# Fitting a helical minibinder to D-aminopeptidase

The binder covers a patch of D-aminopeptidase where an N-terminal loop, an acidic loop and helices near the C-terminus come together, mixing hydrophobic side chains with charged ones. The 94-residue minibinder meets it with helix 2, the loop before it, and helix 3. All structures here, and all calls on whether binding rises, falls or holds, are computed rather than measured.

Target sequence: MGIPEGSLELHSRWKRGPRNLITDVPGVKVGQVTIQHGEVNTGVTAVLPHERNLFQEKVMAGTAIINGFGKSAGLVQIEELGTIESPIILTNTLSTGTALTAMVKYMLAQNPDIGVKTGTVNCLVTECNDGRLNDIRGLHVTEEHVLQAVERAAEDFEEGAVGGGTGMVCLGLKGGIGSSSRQLEADGKLYTTGALVMTNFGAAGNLVIGGRHIDTRKCNEECGREFRDSGSVIIIIGTDAPLNERQLKRLAKRAAIALGRVGSYCGNGSGDIAVAFTTANNQPHYSGTNVWDMKMFYDENIDWVFESTVEAVEEAIISSLYHAKTTVGVRGNKYMGLLEFLEKYEKD

Starting binder, the first lead: RFRRVRLLIYFVRRFVRRYDLDDTDARLLARRLRRLFRQLRRFAEDPDVSDEEFRREFRDVAREAALAVRHFARVHPDDGSDLLRDFREILKRV

Modelled complex:
């Protein structure tokens, strides 16, 4: 029983959702802006847990710092208080401040009582360094680009070298945005868990797909030559399974297993961060009661959600590589896409 | 321009009906082709796009689609050879 050389087949025990995207989780939308001209190869990806007012109706969340070589904003309050209260932004490292300012303005426009009748807003901006292909010092992401990404949020969205993933590189190949989802049934109800990744990590030549090693160093100077597992990856996990904060932190930790499956050891210089949220336990900002009821998933069967998540993250990573076309960027640097690499160097 | 896009969309529909979308390679191809040809349809329907601009976009989309179809044909040699032949015939017509 042989899987053909070059096949991207992954073992999967849980059924994929109908789109096989994070937007299979009801209410979740994704919007993107791609900025690509000359030496500029960057952009913005926005993940909306729902389209209502996220400050007024917060989603429960947990974080995992798999390796903390990163510059994301907004993780401290999530770790301590267990909620996300803004759109989730993914962009390049040096545009983190611009995106944060844009999201603060976005939330203020919808919530005139912020900083007056109530406290301030915590906005979540995540990042990877796209400087190998992007003129990152040029600060080409504007506040308007960030707002457009939020406004464009939809159930269908592009993967690969788009949005925040435009200039990203991964495992010696072109990286990008990828997504996948899984479904499980419990107590007669169908739950969906999805992942969206921005892949910018890994050592060249270490890629593993479905247990099969793919040595991209055959590519000579048409692929990356990174010896160390460095760079970064942002992993956003969404589910409608009813998890509490403790369970969401545990869920986010599972992302590291998917990174291992594709050939990463989460090296010292790699900013590897996972954020998990559920839409099943939303928290009102203003309440008419002091005691709330919340749901949690039965811990003895949480493994169904855990395995679903590892499968979704692993496939999202592979999908980011599949959809990412070869890109030549700043200073003439070139990173080949997976499909072009397989055609040129892995013919059977 | 509309006939060209219609033929490509019909190709995707036939592919989706013929292959099990739990197969990772088939599912990736189906999603890639749907996105590329939907993009091309939007370009064809835009009144501000010249025939020259459409031809350039079509060539680019066809190149990316062909790369993905060739990959699928390599990893599914029994069925993939027929698929690749059919795809190439559509490209000759358009």
């Amino acid at each position: 029983m042989g899987i053909p050389e070059g096949s991207l087949e992954l073992h999967s025990r849980w059924k994929r959702g109908p789109r096989n995207l994070i937007t299979d989780v009801p209410g979740v939308k994704v919007g993107q802006v791609t900025i690509q001209h000359g030496e500029v190869n960057t952009g913005v990806t926005a993940v909306l847990p729902h389209e209502r007012n996220l400050f007024q109706e917060k989603v429960m969340a947990g974080t995992a710092i798999i390796n903390g070589f990163g510059k994301s904003a907004g993780l401290v309050q999530i770790e301590e208080l267990g909620t996300i209260e803004s759109p989730i932004i993914l962009t390049n490292t040096l545009s983190t401040g611009t995106a944060l300012t844009a999201m603060v303005k976005y939330m203020l426009a919808q919530n005139p009582d912020i900083g007056v009748k109530t406290g301030t807003v915590n906005c979540l901006v995540t990042e990877c360094n796209d400087g190998r292909l992007n003129d990152i010092r040029g600060l080409h992401v504007t506040e308007e680009h960030v707002l457009q990404a939020v406004e464009r949020a939809a159930e269908d969205f592009e993967e690969g070298a788009v949005g925040g993933g435009t200039g990203m590189v991964c495992l010696g190949l072109k990286g990008g945005i990828g997504s996948s989802s899984r479904q499980l049934e419990a107590d007669g109800k169908l739950y969906t868990t999805g992942a969206l990744v921005m892949t910018n990590f890994g050592a060249a030549g270490n890629l593993v797909i479905g247990g099969r090693h793919i040595d991209t160093r055959k590519c000579n100077e048409e692929c990356g030559r990174e010896f160390r597992d460095s760079g970064s990856v942002i992993i956003i996990i969404g589910t409608d399974a009813p998890l509490n904060e403790r369970q969401l932190k545990r869920l986010a930790k599972r992302a590291a297993i998917a990174l291992g499956r594709v050939g990463s050891y989460c090296g010292n210089g790699s900013g590897d961060i996972a954020v998990a949220f559920t839409t099943a336990n939303n928290q009102p900002h203003y309440s008419g009661t002091n005691v709330w009821d919340m749901k949690m998933f039965y811990d003895e069967n949480i493994d169904w959600v855990f395995e679903s998540t590892v499968e979704a993250v692993e496939e999202a990573i592979i999908s980011s590589l599949y959809h990412a076309k070869t890109t030549v960027g700043v200073r003439g640097n070139k990173y080949m896409g997976l499909l072009e690499f397989l055609e040129k160097y892995e013919k059977d | 321009r509309f006939r060209r896009v219609r033929l490509l969309i019909y190709f995707v529909r036939r592919f989706v009906r013929r292959y099990d979308l739990d197969d990772t390679d088939a599912r990736l191809l189906a999603r890639r082709l749907r996105r590329l040809f939907r993009q091309l349809r939007r370009f064809a329907e835009d009144p501000d796009v010249s025939d020259e601009e459409f031809r350039r976009e079509f060539r680019d989309v066809a190149r990316e689609a062909a790369l993905a179809v060739r990959h699928f044909a390599r990893v599914h040699p029994d069925d993939g050879s027929d698929l690749l032949r059919d795809f190439r015939e559509i490209l000759k017509r358009v």

## Candidate 1: Arg27→Glu + Leu67→Ser

In the binder's helix 2, Arg27 lies against target Asn20 and the like-charged Arg16; in helix 3, Leu67 rests on target Leu339, Glu340 and Glu343. Predicted binding is greatly reduced. The candidate cannot be placed reliably, but serine may give up useful packing, and glutamate may be repelled by target Glu315.

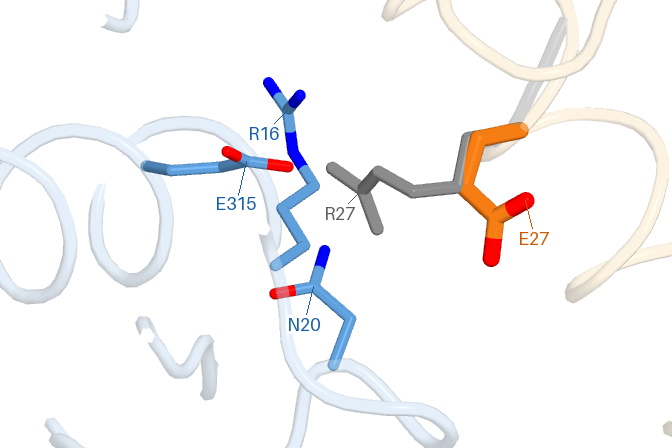
Arg27→Glu overlaid on the lead's pose, with the old side chain gray, the new one orange, and target Arg16, Asn20 and Glu315 blue. These views use one predicted model apiece and draw its polar contacts as dashes; the discussion ignores those that don't recur across predictions.

## Candidate 2: Asp22→Tyr + Thr24→Lys

The backbone of binder loop residue Asp22 hydrogen-bonds to target Arg16, while Thr24, in helix 2, bonds to target Glu9, Leu10 and Arg16. The modelled interaction gets much weaker. Tyr22 finds no lasting partner, and Lys24 forms a salt bridge with target Glu315. Binder Leu28 loses target Ser319, so the bulkier pair may unseat the helix.

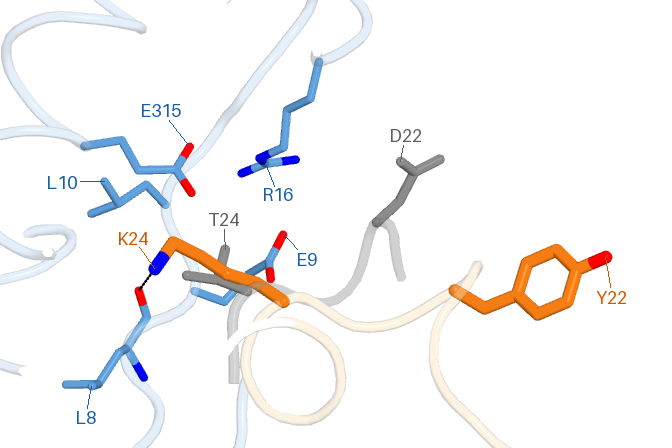
Asp22→Tyr + Thr24→Lys beside target Glu9, Arg16 and Glu315.

## Candidate 3: His71→Arg + Val75→Ala

In helix 3, His71 hydrogen-bonds to the target's Gly6 backbone and touches its Leu8 and Leu339; Val75 covers target Pro4, Gly6 and Ser7. This pair is expected to reduce affinity sharply. Arg71 keeps the hydrogen bond and pairs with target Glu346, but leaves Leu8 and approaches target Arg212. Ala75 reaches only Ser7. Lost packing and repulsion probably outweigh the new salt bridge.

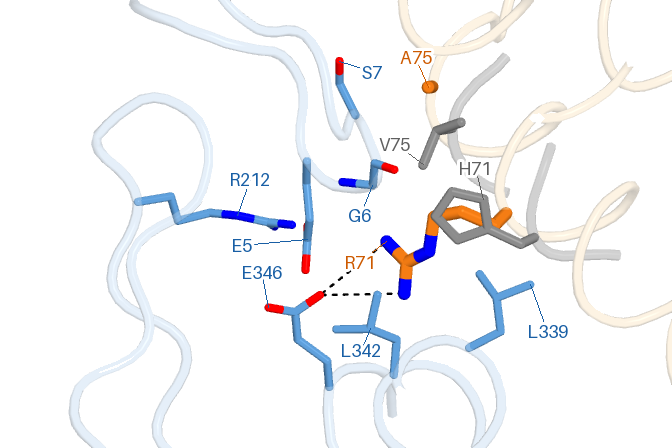
His71→Arg + Val75→Ala with target Gly6, Ser7, Arg212 and Glu346.

## Candidate 4: Thr24→Ser + Ala68→Gly

Binder Thr24 sits against target Leu8 and Glu9, while Ala68, in helix 3, only grazes target Tyr322 and Leu339. Predicted binding is improved, and this becomes the current lead. Ser24 keeps the bond to target Arg16 and adds a side-chain bond to Glu9; Gly68 stays marginal. Smaller residues may let the helices settle better, though neither replacement can be credited alone.

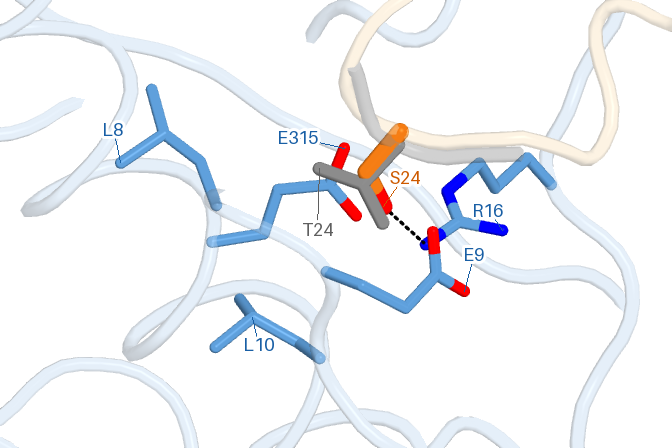
Thr24→Ser among target Leu8, Glu9, Leu10 and Arg16.

## Candidate 5: Asp25→Asn + Arg32→Gln

In helix 2, Asp25 hydrogen-bonds to target Ser7 and the Leu8 backbone; Arg32 bonds to the target's Tyr322 backbone and leans on that residue and Leu339. Predicted binding is essentially unchanged, so the lead stays. Asn25 keeps both bonds and Gln32 still touches Tyr322, suggesting that neither charge is essential.

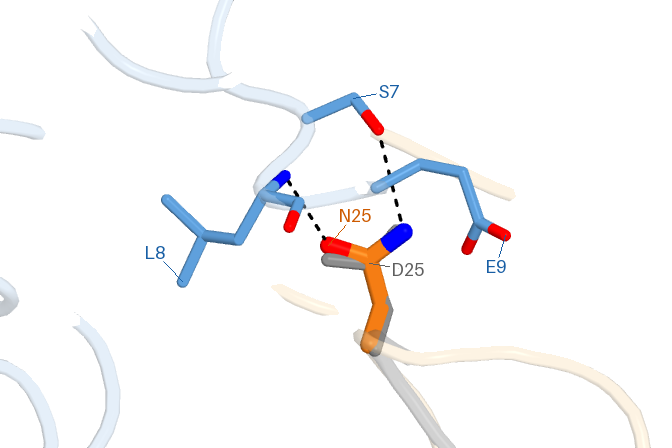
Asp25→Asn beside target Ser7, Leu8 and Glu9.

## Candidate 6: Arg38→Asn + Leu67→Gln

Arg38, in helix 2, forms a salt bridge with target Asp156, and binder Leu67 contacts target Leu339 and Glu340. The replacements are predicted to destabilize the complex. Asn38 has no stable partner and Gln67 retains only Leu339. Either the missing charge pair or the thinner packing could be responsible.

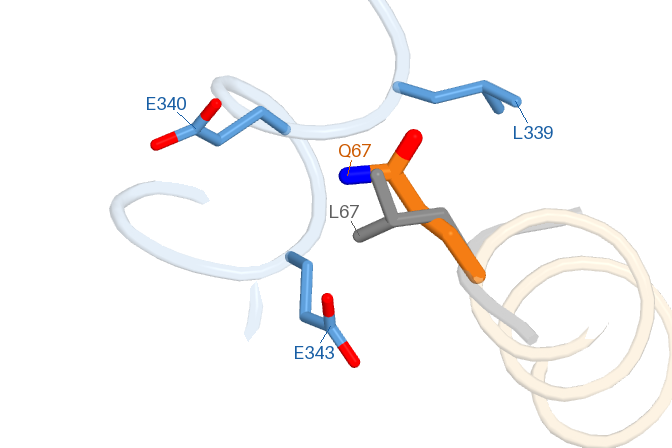
Leu67→Gln facing target Leu339, Glu340 and Glu343.

## Candidate 7: Ser24→Glu + Arg31→Tyr

Binder Ser24 bonds to target Glu9 and Arg16, while Arg31, in helix 2, pairs with Asp156 and Glu159 in the target's acidic loop. The modelled interaction gets far weaker, and no dependable arrangement emerges. Tyrosine cannot supply those salt bridges, and Glu24 would plausibly crowd and repel target Glu9.

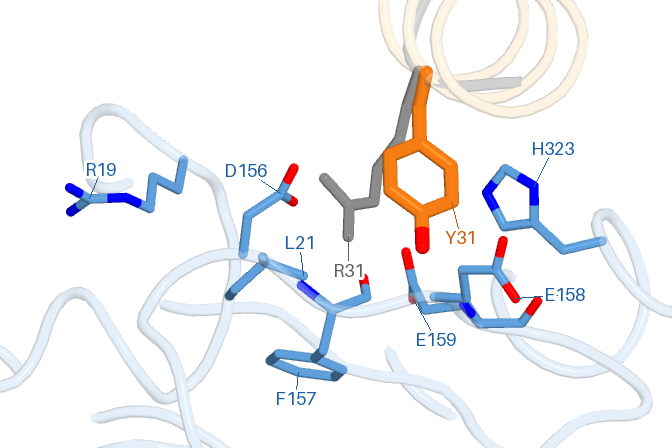
Arg31→Tyr overlaid on the lead's pose, near target Asp156, Phe157 and Glu159.

## Candidate 8: Arg31→His + His71→Met

Besides its salt bridges, binder Arg31 hydrogen-bonds to the target backbone at Phe157, as binder His71 does at Gly6. Predicted binding is steeply reduced, leaving the binder's position uncertain. Histidine is probably too short and too weakly charged to replace arginine, and methionine cannot reproduce the bond to Gly6.

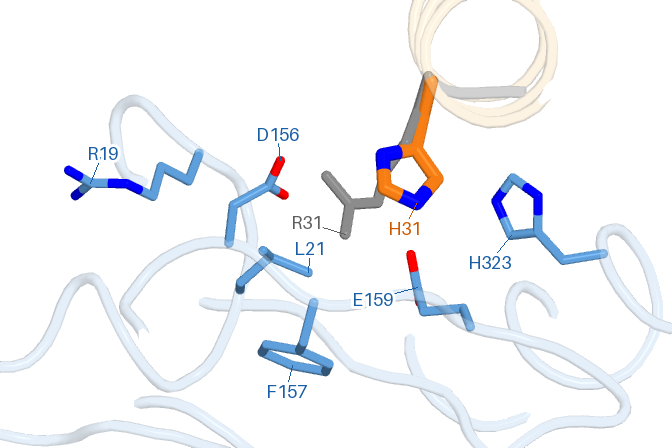
Arg31→His overlaid on the lead's pose, near target Leu21, Asp156 and Glu159.

## Candidate 9: Leu29→Met + Arg32→Ala

Both helix 2 residues hydrogen-bond to target Tyr322, Leu29 through its own backbone. The pair is predicted to destabilize the complex severely, and the new contacts cannot be trusted. Alanine may lose packing on Tyr322 that glutamine preserves, although Met29 could also be at fault.

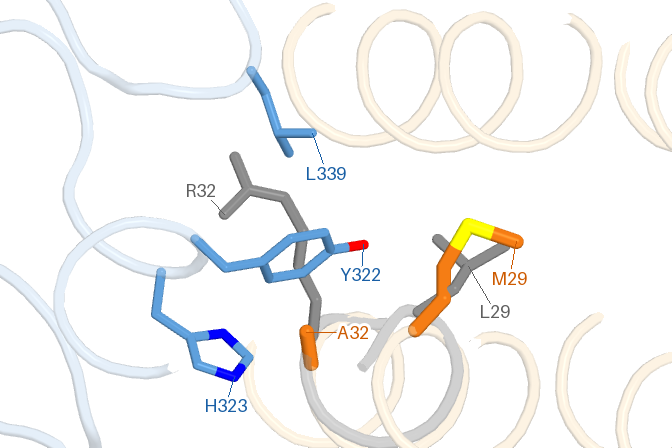
Leu29→Met + Arg32→Ala overlaid on the lead's pose, by target Tyr322, His323 and Leu339.

## Candidate 10: Leu28→Glu + Arg35→Val

In helix 2, Leu28 nestles among target Leu8, Ser319 and Tyr322, and Arg35 lies along target Glu158. These replacements are expected to reduce affinity greatly. No convincing docked structure results, but burying a carboxylate in a largely hydrophobic spot is likely costly, and valine removes a positive charge beside the acidic loop.

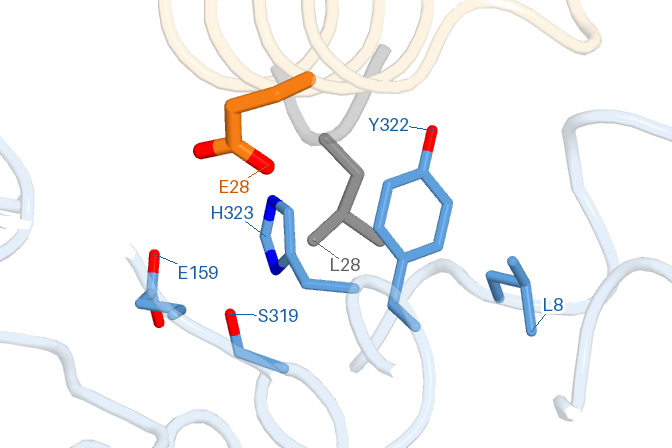
Leu28→Glu with target Leu8, Ser319 and Tyr322.

## Candidate 11: Asp25→Asn + Arg27→Asn

Binder Asp25 bonds to target Ser7 and Leu8. Binder Arg27 pairs with target Glu315 but sits close to the target's positive Arg16. The modelled interaction gets stronger, and both replacements join the current lead. Asn25 keeps its predecessor's bonds, Asn27 hydrogen-bonds to target Asn20, and the binder's Asp22 backbone regains Arg16. Relief of the repulsion between arginines is a plausible reason, though neither replacement is tested alone.

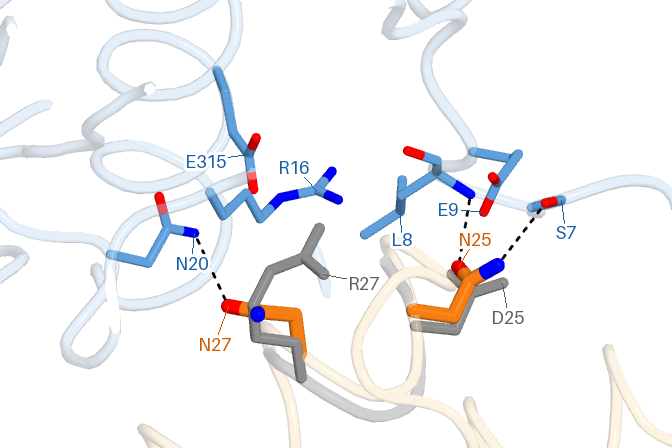
Asp25→Asn + Arg27→Asn with target Ser7, Leu8, Arg16 and Asn20.

## Candidate 12: Leu28→Arg + Arg74→Phe

Binder Leu28 still sits among target Leu8, Ser319 and Tyr322, whereas Arg74, in helix 3, merely brushes target Pro4, Leu342 and Glu343. Predicted binding is drastically reduced, with no well-defined placement. Alongside candidate 10, this suggests that position 28 tolerates neither charge, although each case includes a second replacement.

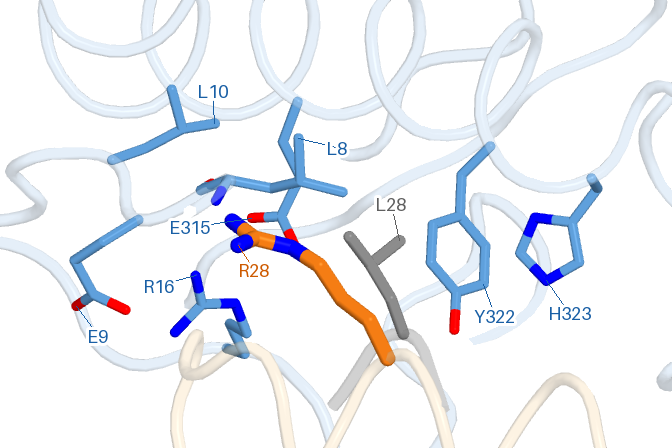
Leu28→Arg overlaid on the lead's pose, near target Leu8, Glu315 and Tyr322.

## Candidate 13: Asp22→Gln + Asp23→Ala

In the binder's loop, Asp22 bonds through its backbone to target Arg16, and Asp23 lies near the like-charged target Glu9. Affinity is expected to stay about the same, and the lead is retained. Gln22 keeps the backbone bond and adds contacts with target Lys15 and Arg16, while Ala23 removes the repulsion. The contacts do not explain why no gain follows.

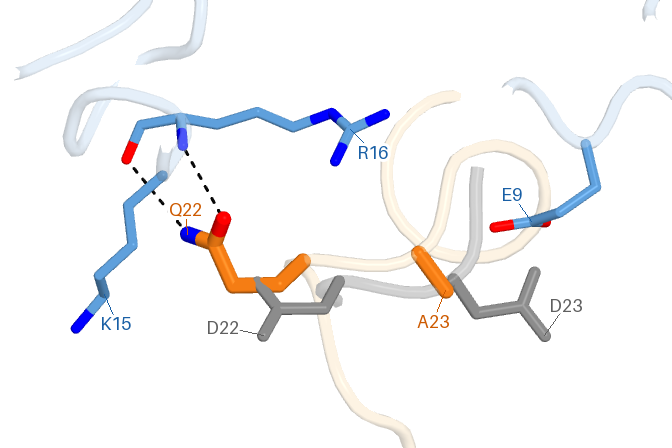
Asp22→Gln + Asp23→Ala beside target Glu9, Lys15 and Arg16.

## Candidate 14: Arg63→Lys + Glu64→Gln

In helix 3, Arg63 has no persistent partner on the target, and Glu64 rests against target Lys325. The modelled interaction holds roughly level, so neither replacement is kept. Lys63 remains free and Gln64 still touches Lys325, which now pairs with binder Asp60. This edge seems to tolerate conservative changes.

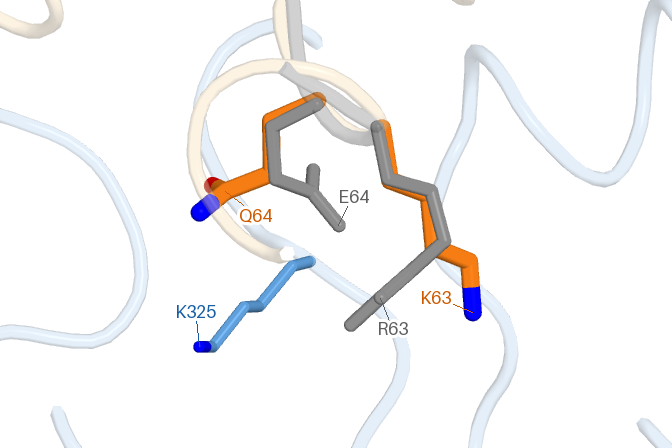
Arg63→Lys + Glu64→Gln near target Lys325.

## The final design: Thr24→Ser + Asp25→Asn + Arg27→Asn + Ala68→Gly

Candidate 11 is the best overall. Its interface is modelled with confidence, and its replacements together are expected to enhance affinity over the starting binder.

Final sequence: RFRRVRLLIYFVRRFVRRYDLDDSNANLLARRLRRLFRQLRRFAEDPDVSDEEFRREFRDVAREAALGVRHFARVHPDDGSDLLRDFREILKRV

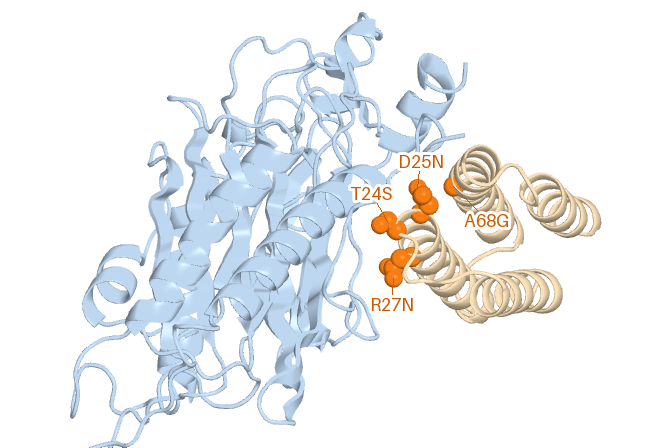
The whole final complex, with the target pale blue, the binder pale orange and the replaced side chains as orange spheres.

## What this target wants from a binder

The predictions favor leucine at binder position 28, against target Leu8 and Tyr322, and at 67, against target Leu339, with a side chain at 32 long enough to reach Tyr322. Facing the acidic loop, they favor arginines at 31, 35 and 38. Along the target's N-terminal loop, they favor compact, neutral hydrogen-bonding residues at 24 and 27 and asparagine or aspartate at 25, with binder His71 and Val75 retained.

Binder positions 23, 63 and 64 appear more forgiving. The changes to avoid are charge at 28, long charged residues at 24, loss of arginine at 31, and polar residues at 67. Because every candidate carries paired replacements, each of these preferences remains an inference.